Substitutions in a minibinder against a Tsi6 domain-containing protein

The target is a Tsi6 domain-containing protein from Gammaproteobacteria.

Target sequence: MKDIDLLTKLLGECETRLRRTPDFRPLMIVKEEVQYLVALMEGKTKDRSNLANIQIGLLAVREFEADDPEFAELIFQAADVVKKLR

Starting binder sequence: SEEEKLKEKYKKQLIEAYKNGLFPPELQAKVDAADDPEEIIAESVDKLFDFFGYDYAMPDATLEQLIKMLYYKLVI

Structure prediction before any mutation:
């Protein structure tokens, strides 16, 4: 799966879950950071300064891995994309 | 305080894990390259508590979870 396809899939999974729990802050943060990564990969922003502040892996370890392991796995794969982009 | 006791516990566990070669290779390399490896571990624990807060996501973390959080803090 291409990196952009992975990030787009993860963004959709975030949106699906937010429909059930609309104000869950960790999930809102994951969505916002994934939106930034998509924008960066699509060339809609050239601002790379926020790559150092991506926290999706930390959130997956503590918020998602135990109860939603397949979603957490997508987040870990997205964190690997961040590593490539640095 | 109870928070400071928990921070010290986690710092000791992670420093011991580092010394015993329990870190994954990329994390080991990152920590080895620091001017003061034990200090970067201790600082990272402080930052994790700042990020999550004491009462929310830091209690009852396993060593495996602590090492993974350190990886995502320092390597990623």
């Amino acid at each position: 799966m291409k990196d952009i396809d992975l990030l787009t899939k993860l963004l959709g999974e975030c949106e699906t879950r937010l429909r059930r729990t609309p104000d869950f802050r960790p999930l809102m943060i994951v969505k916002e950071e994934v939106q930034y990564l998509v924008a960066l990969m699509e060339g809609k922003t050239k601002d790379r300064s926020n790559l150092a502040n991506i926290q999706i892996g930390l959130l997956a370890v503590r918020e998602f891995e135990a109860d939603d392991p397949e979603f957490a796995e997508l987040i870990f794969q997205a964190a690997d994309v961040v590593k490539k982009l640095r | 305080s109870e928070e400071e006791k928990l921070k010290e516990k986690y710092k000791k566990q992670l420093i011991e894990a580092y010394k015993n070669g329990l870190f994954p290779p990329e994390l080991q390399a990152k920590v080895d390259a620091a001017d003061d490896p034990e200090e970067i571990i201790a600082e990272s624990v402080d930052k994790l508590f700042d990020f999550f807060g004491y009462d929310y996501a830091m209690p009852d973390a396993t060593l495996e979870q602590l090492i993974k959080m350190l990886y995502y803090k320092l390597v990623i």

Every structure and binding outcome here is a computed prediction, not a measurement.

1. Predicted affinity after changing Glu26 to Trp and Phe51 to Tyr stands below that of the starting design, which remains the template. Glu26 forms a salt bridge with target Lys83, and Phe51 rests against target Gln55, Leu58 and Leu59. The candidate has no reliable pose, so either the lost charge or the added hydroxyl could be responsible.

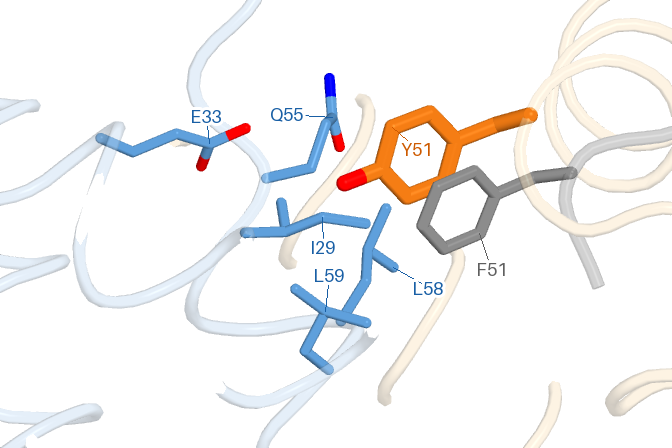
Phe51 to Tyr near target Gln55, Leu58 and Leu59, with the old side chain gray, the new one orange and target residues blue. Each close-up shows one of several predicted models, with close polar atoms joined by dashes; the text counts only contacts that most of the models share.

2. Compared with the template, the binder carrying Met69 to Gln shows a predicted loss of affinity. Met69 lies against target Leu58, Val61 and Arg62. Gln gives no dependable pose, probably because its polar amide suits this largely nonpolar patch poorly.

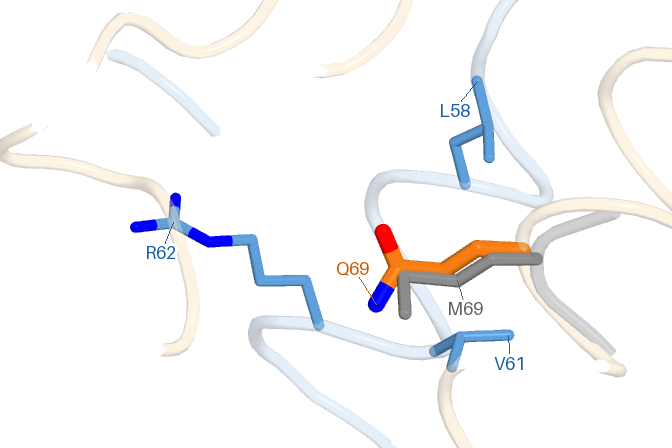
Met69 to Gln with target Leu58, Val61 and Arg62.

3. With Lys68 changed to Tyr, the binder is predicted to bind far more loosely. Lys68 leans on target Val61 and pairs with target Glu65. Tyr cannot form that salt bridge, a likely cause, although the candidate's placement is uncertain.

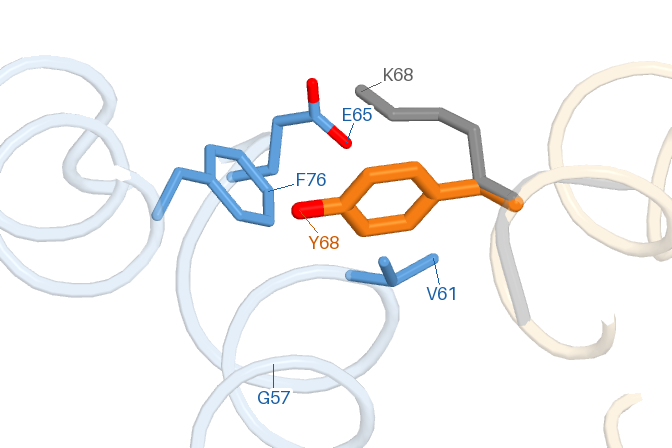
Lys68 to Tyr, laid onto the earlier pose, with target Val61, Glu65 and Phe76.

4. Modelled engagement of the target wanes on changing Leu48 to Asn. Leu48 meets target Leu58, whereas the candidate cannot be placed with confidence. A short, polar side chain is presumably a poor partner for that leucine.

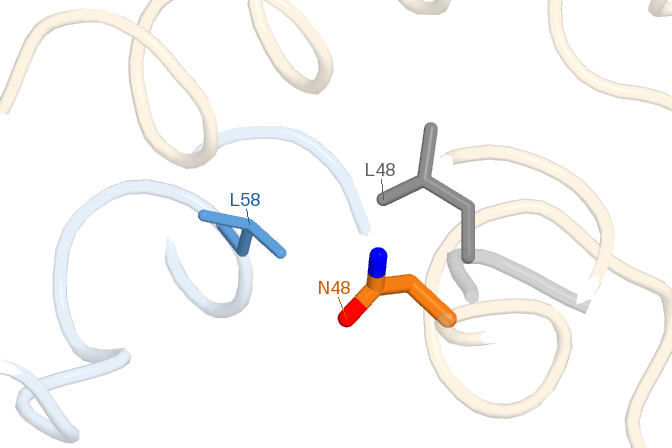
Leu48 to Asn beside target Leu58.

5. Predicted affinity after Tyr54 to Gln, Pro59 to Glu, Met69 to Leu and Val75 to Gln stands above the template's, and this candidate replaces it. Position 54 still has no steady contact, Glu59 keeps the backbone hydrogen bond to target Arg62, and Leu69 covers the same residues as Met. Unlike Val, Gln75 engages the target, touching Ala52 and Arg86 and hydrogen bonding to the Ala52 backbone. Binder Ile76 stops packing on target Lys83 and moves its backbone hydrogen bond there from Arg86. Gln75 may help, but no substitution is isolated.

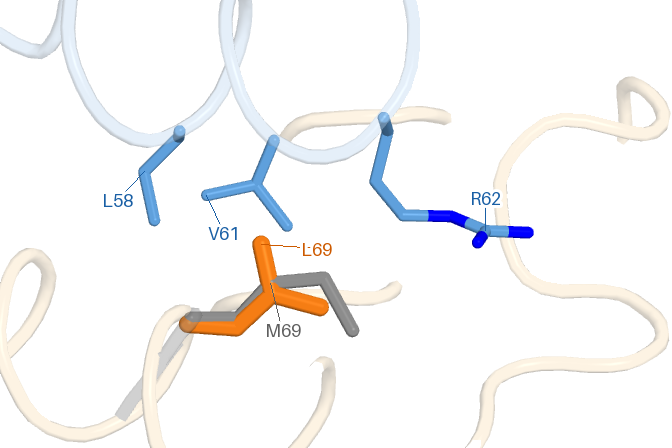
Met69 to Leu with target Leu58, Val61 and Arg62.

6. Compared with the template, the binder carrying Tyr56 to Gly shows a predicted gain in affinity and becomes the new template. Tyr56, which contacts target Glu63 in the starting design, by now only grazes target Arg62, and Gly makes no steady contact. Contacts do not explain the gain; glycine may let this loop settle more easily.

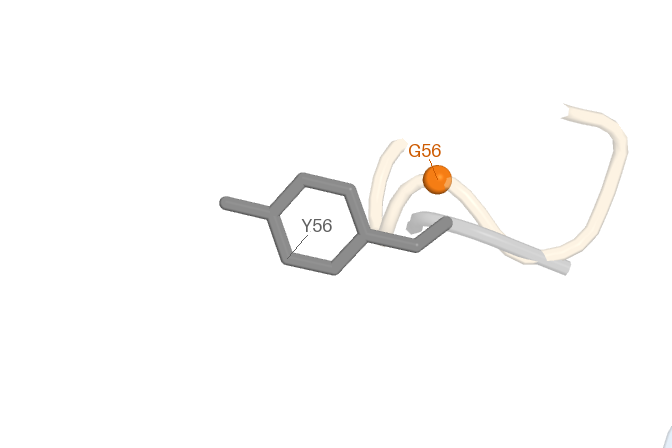
Tyr56 to Gly, with no target residue close enough to draw.

7. With Ala57 to Glu, Met58 to Ile, Glu59 to Ala and Tyr72 to Phe, the binder is expected to bind far more loosely. In the template, the backbones of residues 57 and 59 hydrogen bond to target Arg62, which Met58 brushes. Tyr72 spans target Gly57, Leu58, Val61, Phe76 and Ala79. Without a reliable pose, a disturbed loop cannot be told apart from the loss of the tyrosine hydroxyl.

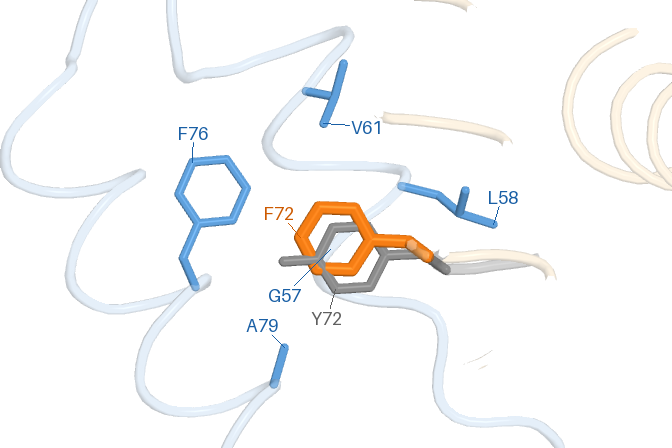
Tyr72 to Phe with target Gly57, Leu58, Val61, Phe76 and Ala79.

8. Modelled engagement wanes sharply with Ala57 to Gly, Ala61 to Trp, Leu69 to Ile and Tyr72 to Ile. No trustworthy pose emerges. Two substitutions alter the loop beside target Arg62, while the others put β-branched residues into the helix covering target Leu58 and Val61. Ile probably cannot match the broad reach of Tyr72, though the blame may be shared.

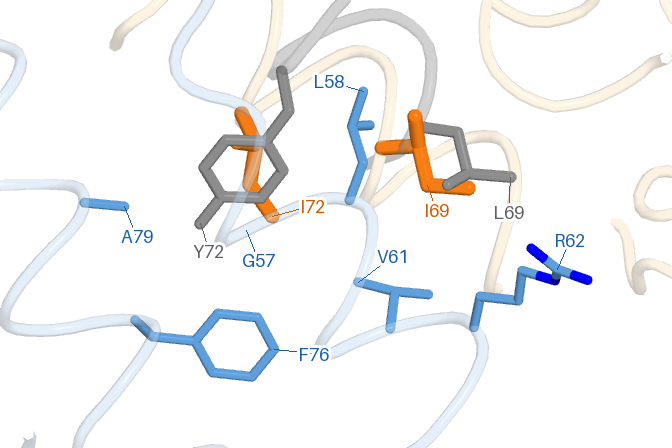
Tyr72 to Ile and Leu69 to Ile with target Leu58, Val61, Arg62 and Phe76.

9. Predicted affinity after Leu48 to Glu and Phe51 to Leu stands far below the template's. Glu48 loses hold of target Leu58, and Leu51 only skims target Gln55 and Arg62. The hydrogen bonds from binder Ala57, Glu59 and Gln65 to Arg62 also vanish, suggesting that the hydrophobic packing helps keep these polar contacts aligned.

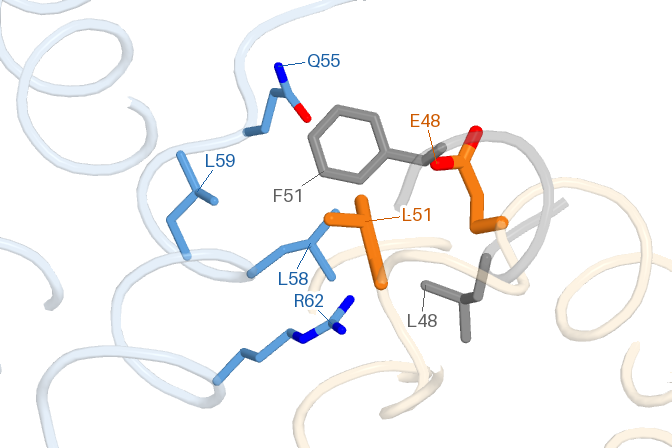
Phe51 to Leu and Leu48 to Glu, with the old binder laid onto the new pose, near target Gln55, Leu58, Leu59 and Arg62.

10. Compared with the template, the binder carrying Phe52 to Tyr, Glu59 to Ser, Leu69 to Ser and Gln75 to Tyr shows a large predicted loss of affinity. Its placement is unresolved. Phe52 and Leu69 both sit against target Leu58 and Arg62, so hydroxyls there may be costly. The changes at Glu59, by target Arg62, and Gln75, by target Ala52, could also contribute.

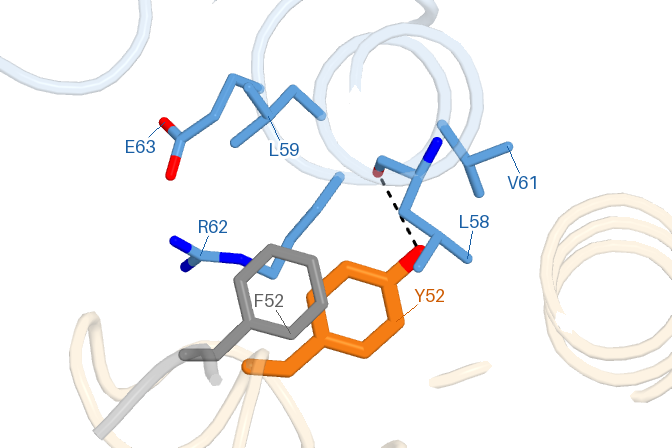
Phe52 to Tyr with target Leu58, Leu59 and Arg62.

11. With Leu48 to Ser, Phe52 to Leu, Asp60 to Ala and Gln75 to Met, the binder is predicted to bind much more loosely and lacks a dependable pose. Smaller residues at 48 and 52 plausibly leave target Leu58 underpacked. Met also cannot reproduce the Gln75 side chain's hydrogen bonding, while Asp60 has only a marginal contact with target Arg62 to lose.

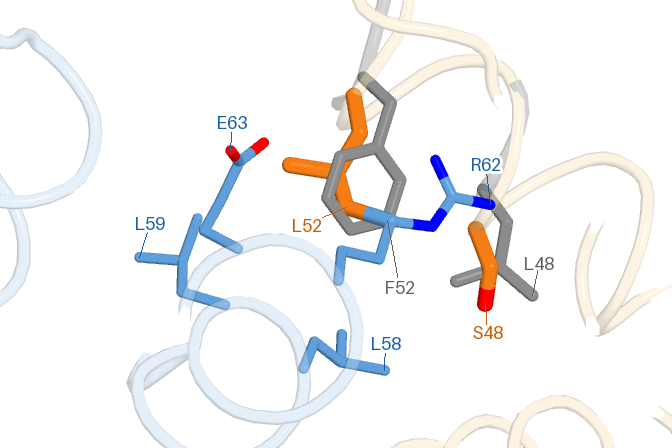
Phe52 to Leu and Leu48 to Ser with target Leu58, Leu59 and Arg62.

12. Modelled engagement persists essentially unchanged with Asp55 to Val, and the template is kept. Neither side chain makes steady contact with the target, consistent with the level result.

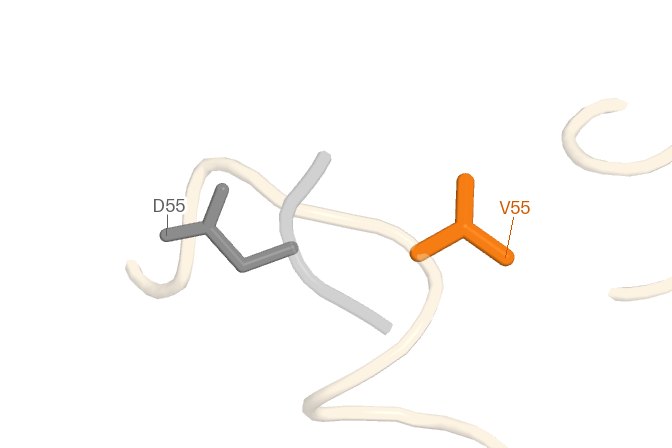
Asp55 to Val, with the old binder laid onto the new pose and no target residue close enough to draw.

13. Predicted affinity after Glu26 to Arg, Tyr71 to Trp, Gln75 to Tyr and Ile76 to Tyr stands far below the template's. Tyr76 gains packing on target Ala79, Asp80 and Lys83, with hydrogen bonds to Asp80 and Arg86. However, Arg26 loses the salt bridge to Lys83, Trp71 loses a faint touch there, and Tyr75 trades target Ala52 and Arg86 for a backbone hydrogen bond to Lys83. Binder Tyr72 and Lys73 both leave target Leu58, and Tyr72 also leaves Ala79. The peripheral gains apparently cannot offset these losses.

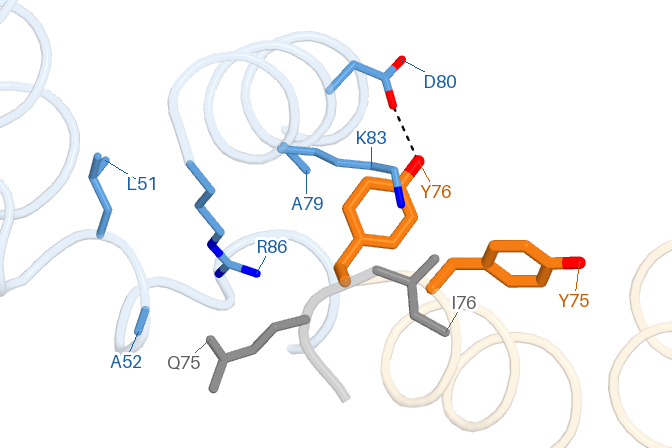
Ile76 to Tyr and Gln75 to Tyr with target Ala52, Ala79, Asp80, Lys83 and Arg86.

14. Compared with the template, the binder carrying Phe52 to Asn, Ala61 to Pro, Leu69 to Glu and Tyr71 to Phe shows a steep predicted loss of affinity. No pose is reliable. Ala61 and Tyr71 scarcely reach the target, so the likelier cause is the polar replacement of two hydrophobic residues against target Leu58.

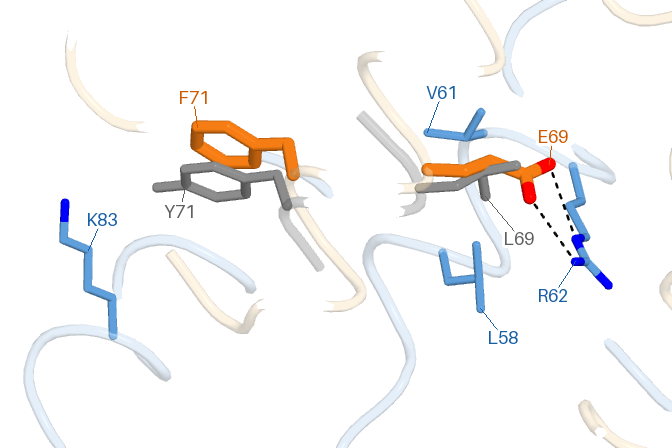
Leu69 to Glu and Tyr71 to Phe with target Leu58, Val61, Arg62 and Lys83.

15. With Glu26 changed to Asn, the binder is predicted to bind more loosely. Shorter and uncharged, Asn loses the salt bridge to target Lys83 and finds no other partner. This lone substitution supports a role for that charge pair, which Trp and Arg also cannot form.

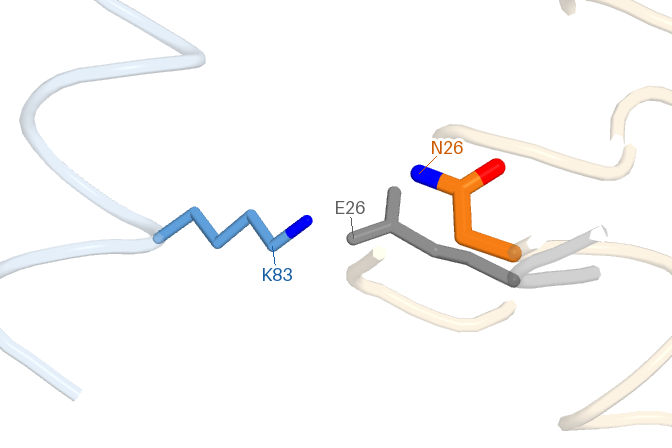
Glu26 to Asn near target Lys83.

16. Modelled engagement wanes greatly with Met58 to Tyr. Where Met only brushes target Arg62, Tyr hydrogen bonds to it, but binder Ala57, Glu59 and Gln65 all lose their own bonds to that arginine. The new contact seems to come at the expense of a better network.

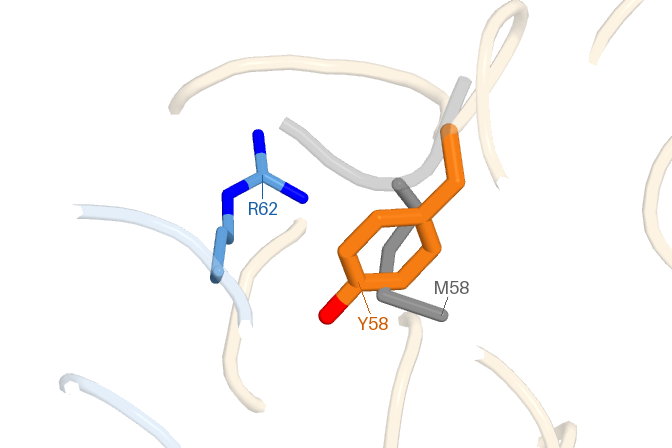
Met58 to Tyr beside target Arg62.

17. Predicted affinity after Ile40 to Leu and Asp55 to Val stands above the template's, and both are kept. Position 40 has no steady target contact before or after, but Val55 now packs against target Arg25 and Ile29. Since Val55 alone changes little in candidate 12, Leu40 may shift their shared helix and bring it into reach. Leu40 is not tested alone.

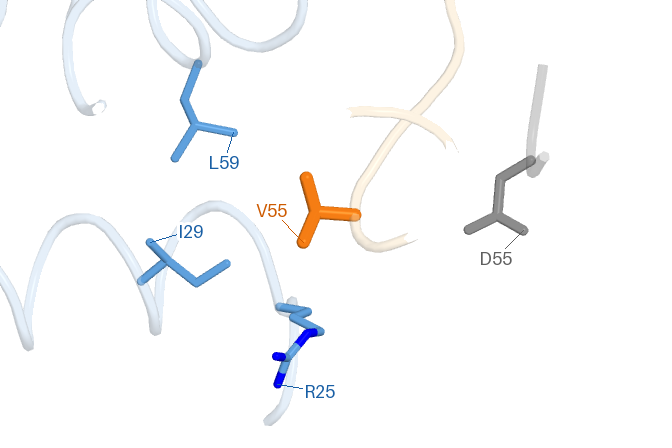
Asp55 to Val, with the old binder laid onto the new pose, near target Arg25, Ile29 and Leu59.

Candidate 17 is the best design overall, with a confidently modelled interface and predicted binding far stronger than at the start. It carries Ile40 to Leu, Tyr54 to Gln, Asp55 to Val, Tyr56 to Gly, Pro59 to Glu, Met69 to Leu and Val75 to Gln.

Final binder sequence: SEEEKLKEKYKKQLIEAYKNGLFPPELQAKVDAADDPEELIAESVDKLFDFFGQVGAMEDATLEQLIKLLYYKLQI

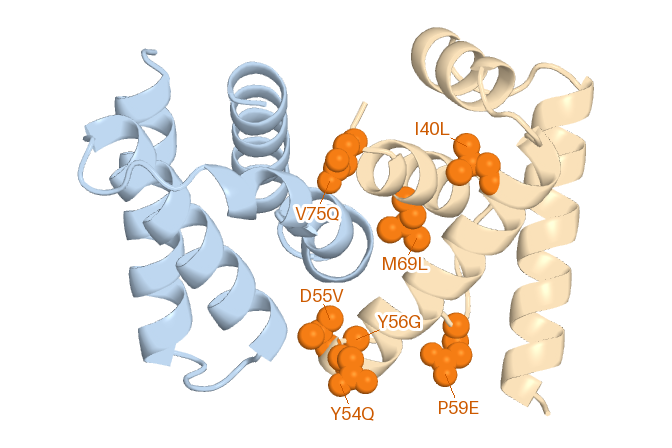
The final complex, with the target pale blue, the binder pale orange and side chains that differ from the start as orange spheres.

For this target, the predictions favor hydrophobic cover around its Leu58 and Val61: binder Leu48, Leu or Met at 69, and aromatic Phe51, Phe52 and Tyr72, although these rings are only ever changed alongside other residues. Target Arg62 is best met by the loop backbone at binder positions 57 and 59, together with Gln65. Complementary charges are favored at binder Glu26, for target Lys83, and binder Lys68, for target Glu65. At the edges, the preferred design has Gly56, a polar Gln75 reaching target Ala52, and a nonpolar Val55 accompanied by Leu40. The predictions disfavor polar residues at 48 and 69, removing either salt bridge, and bulky additions, such as Tyr58, that gain a contact while displacing established ones.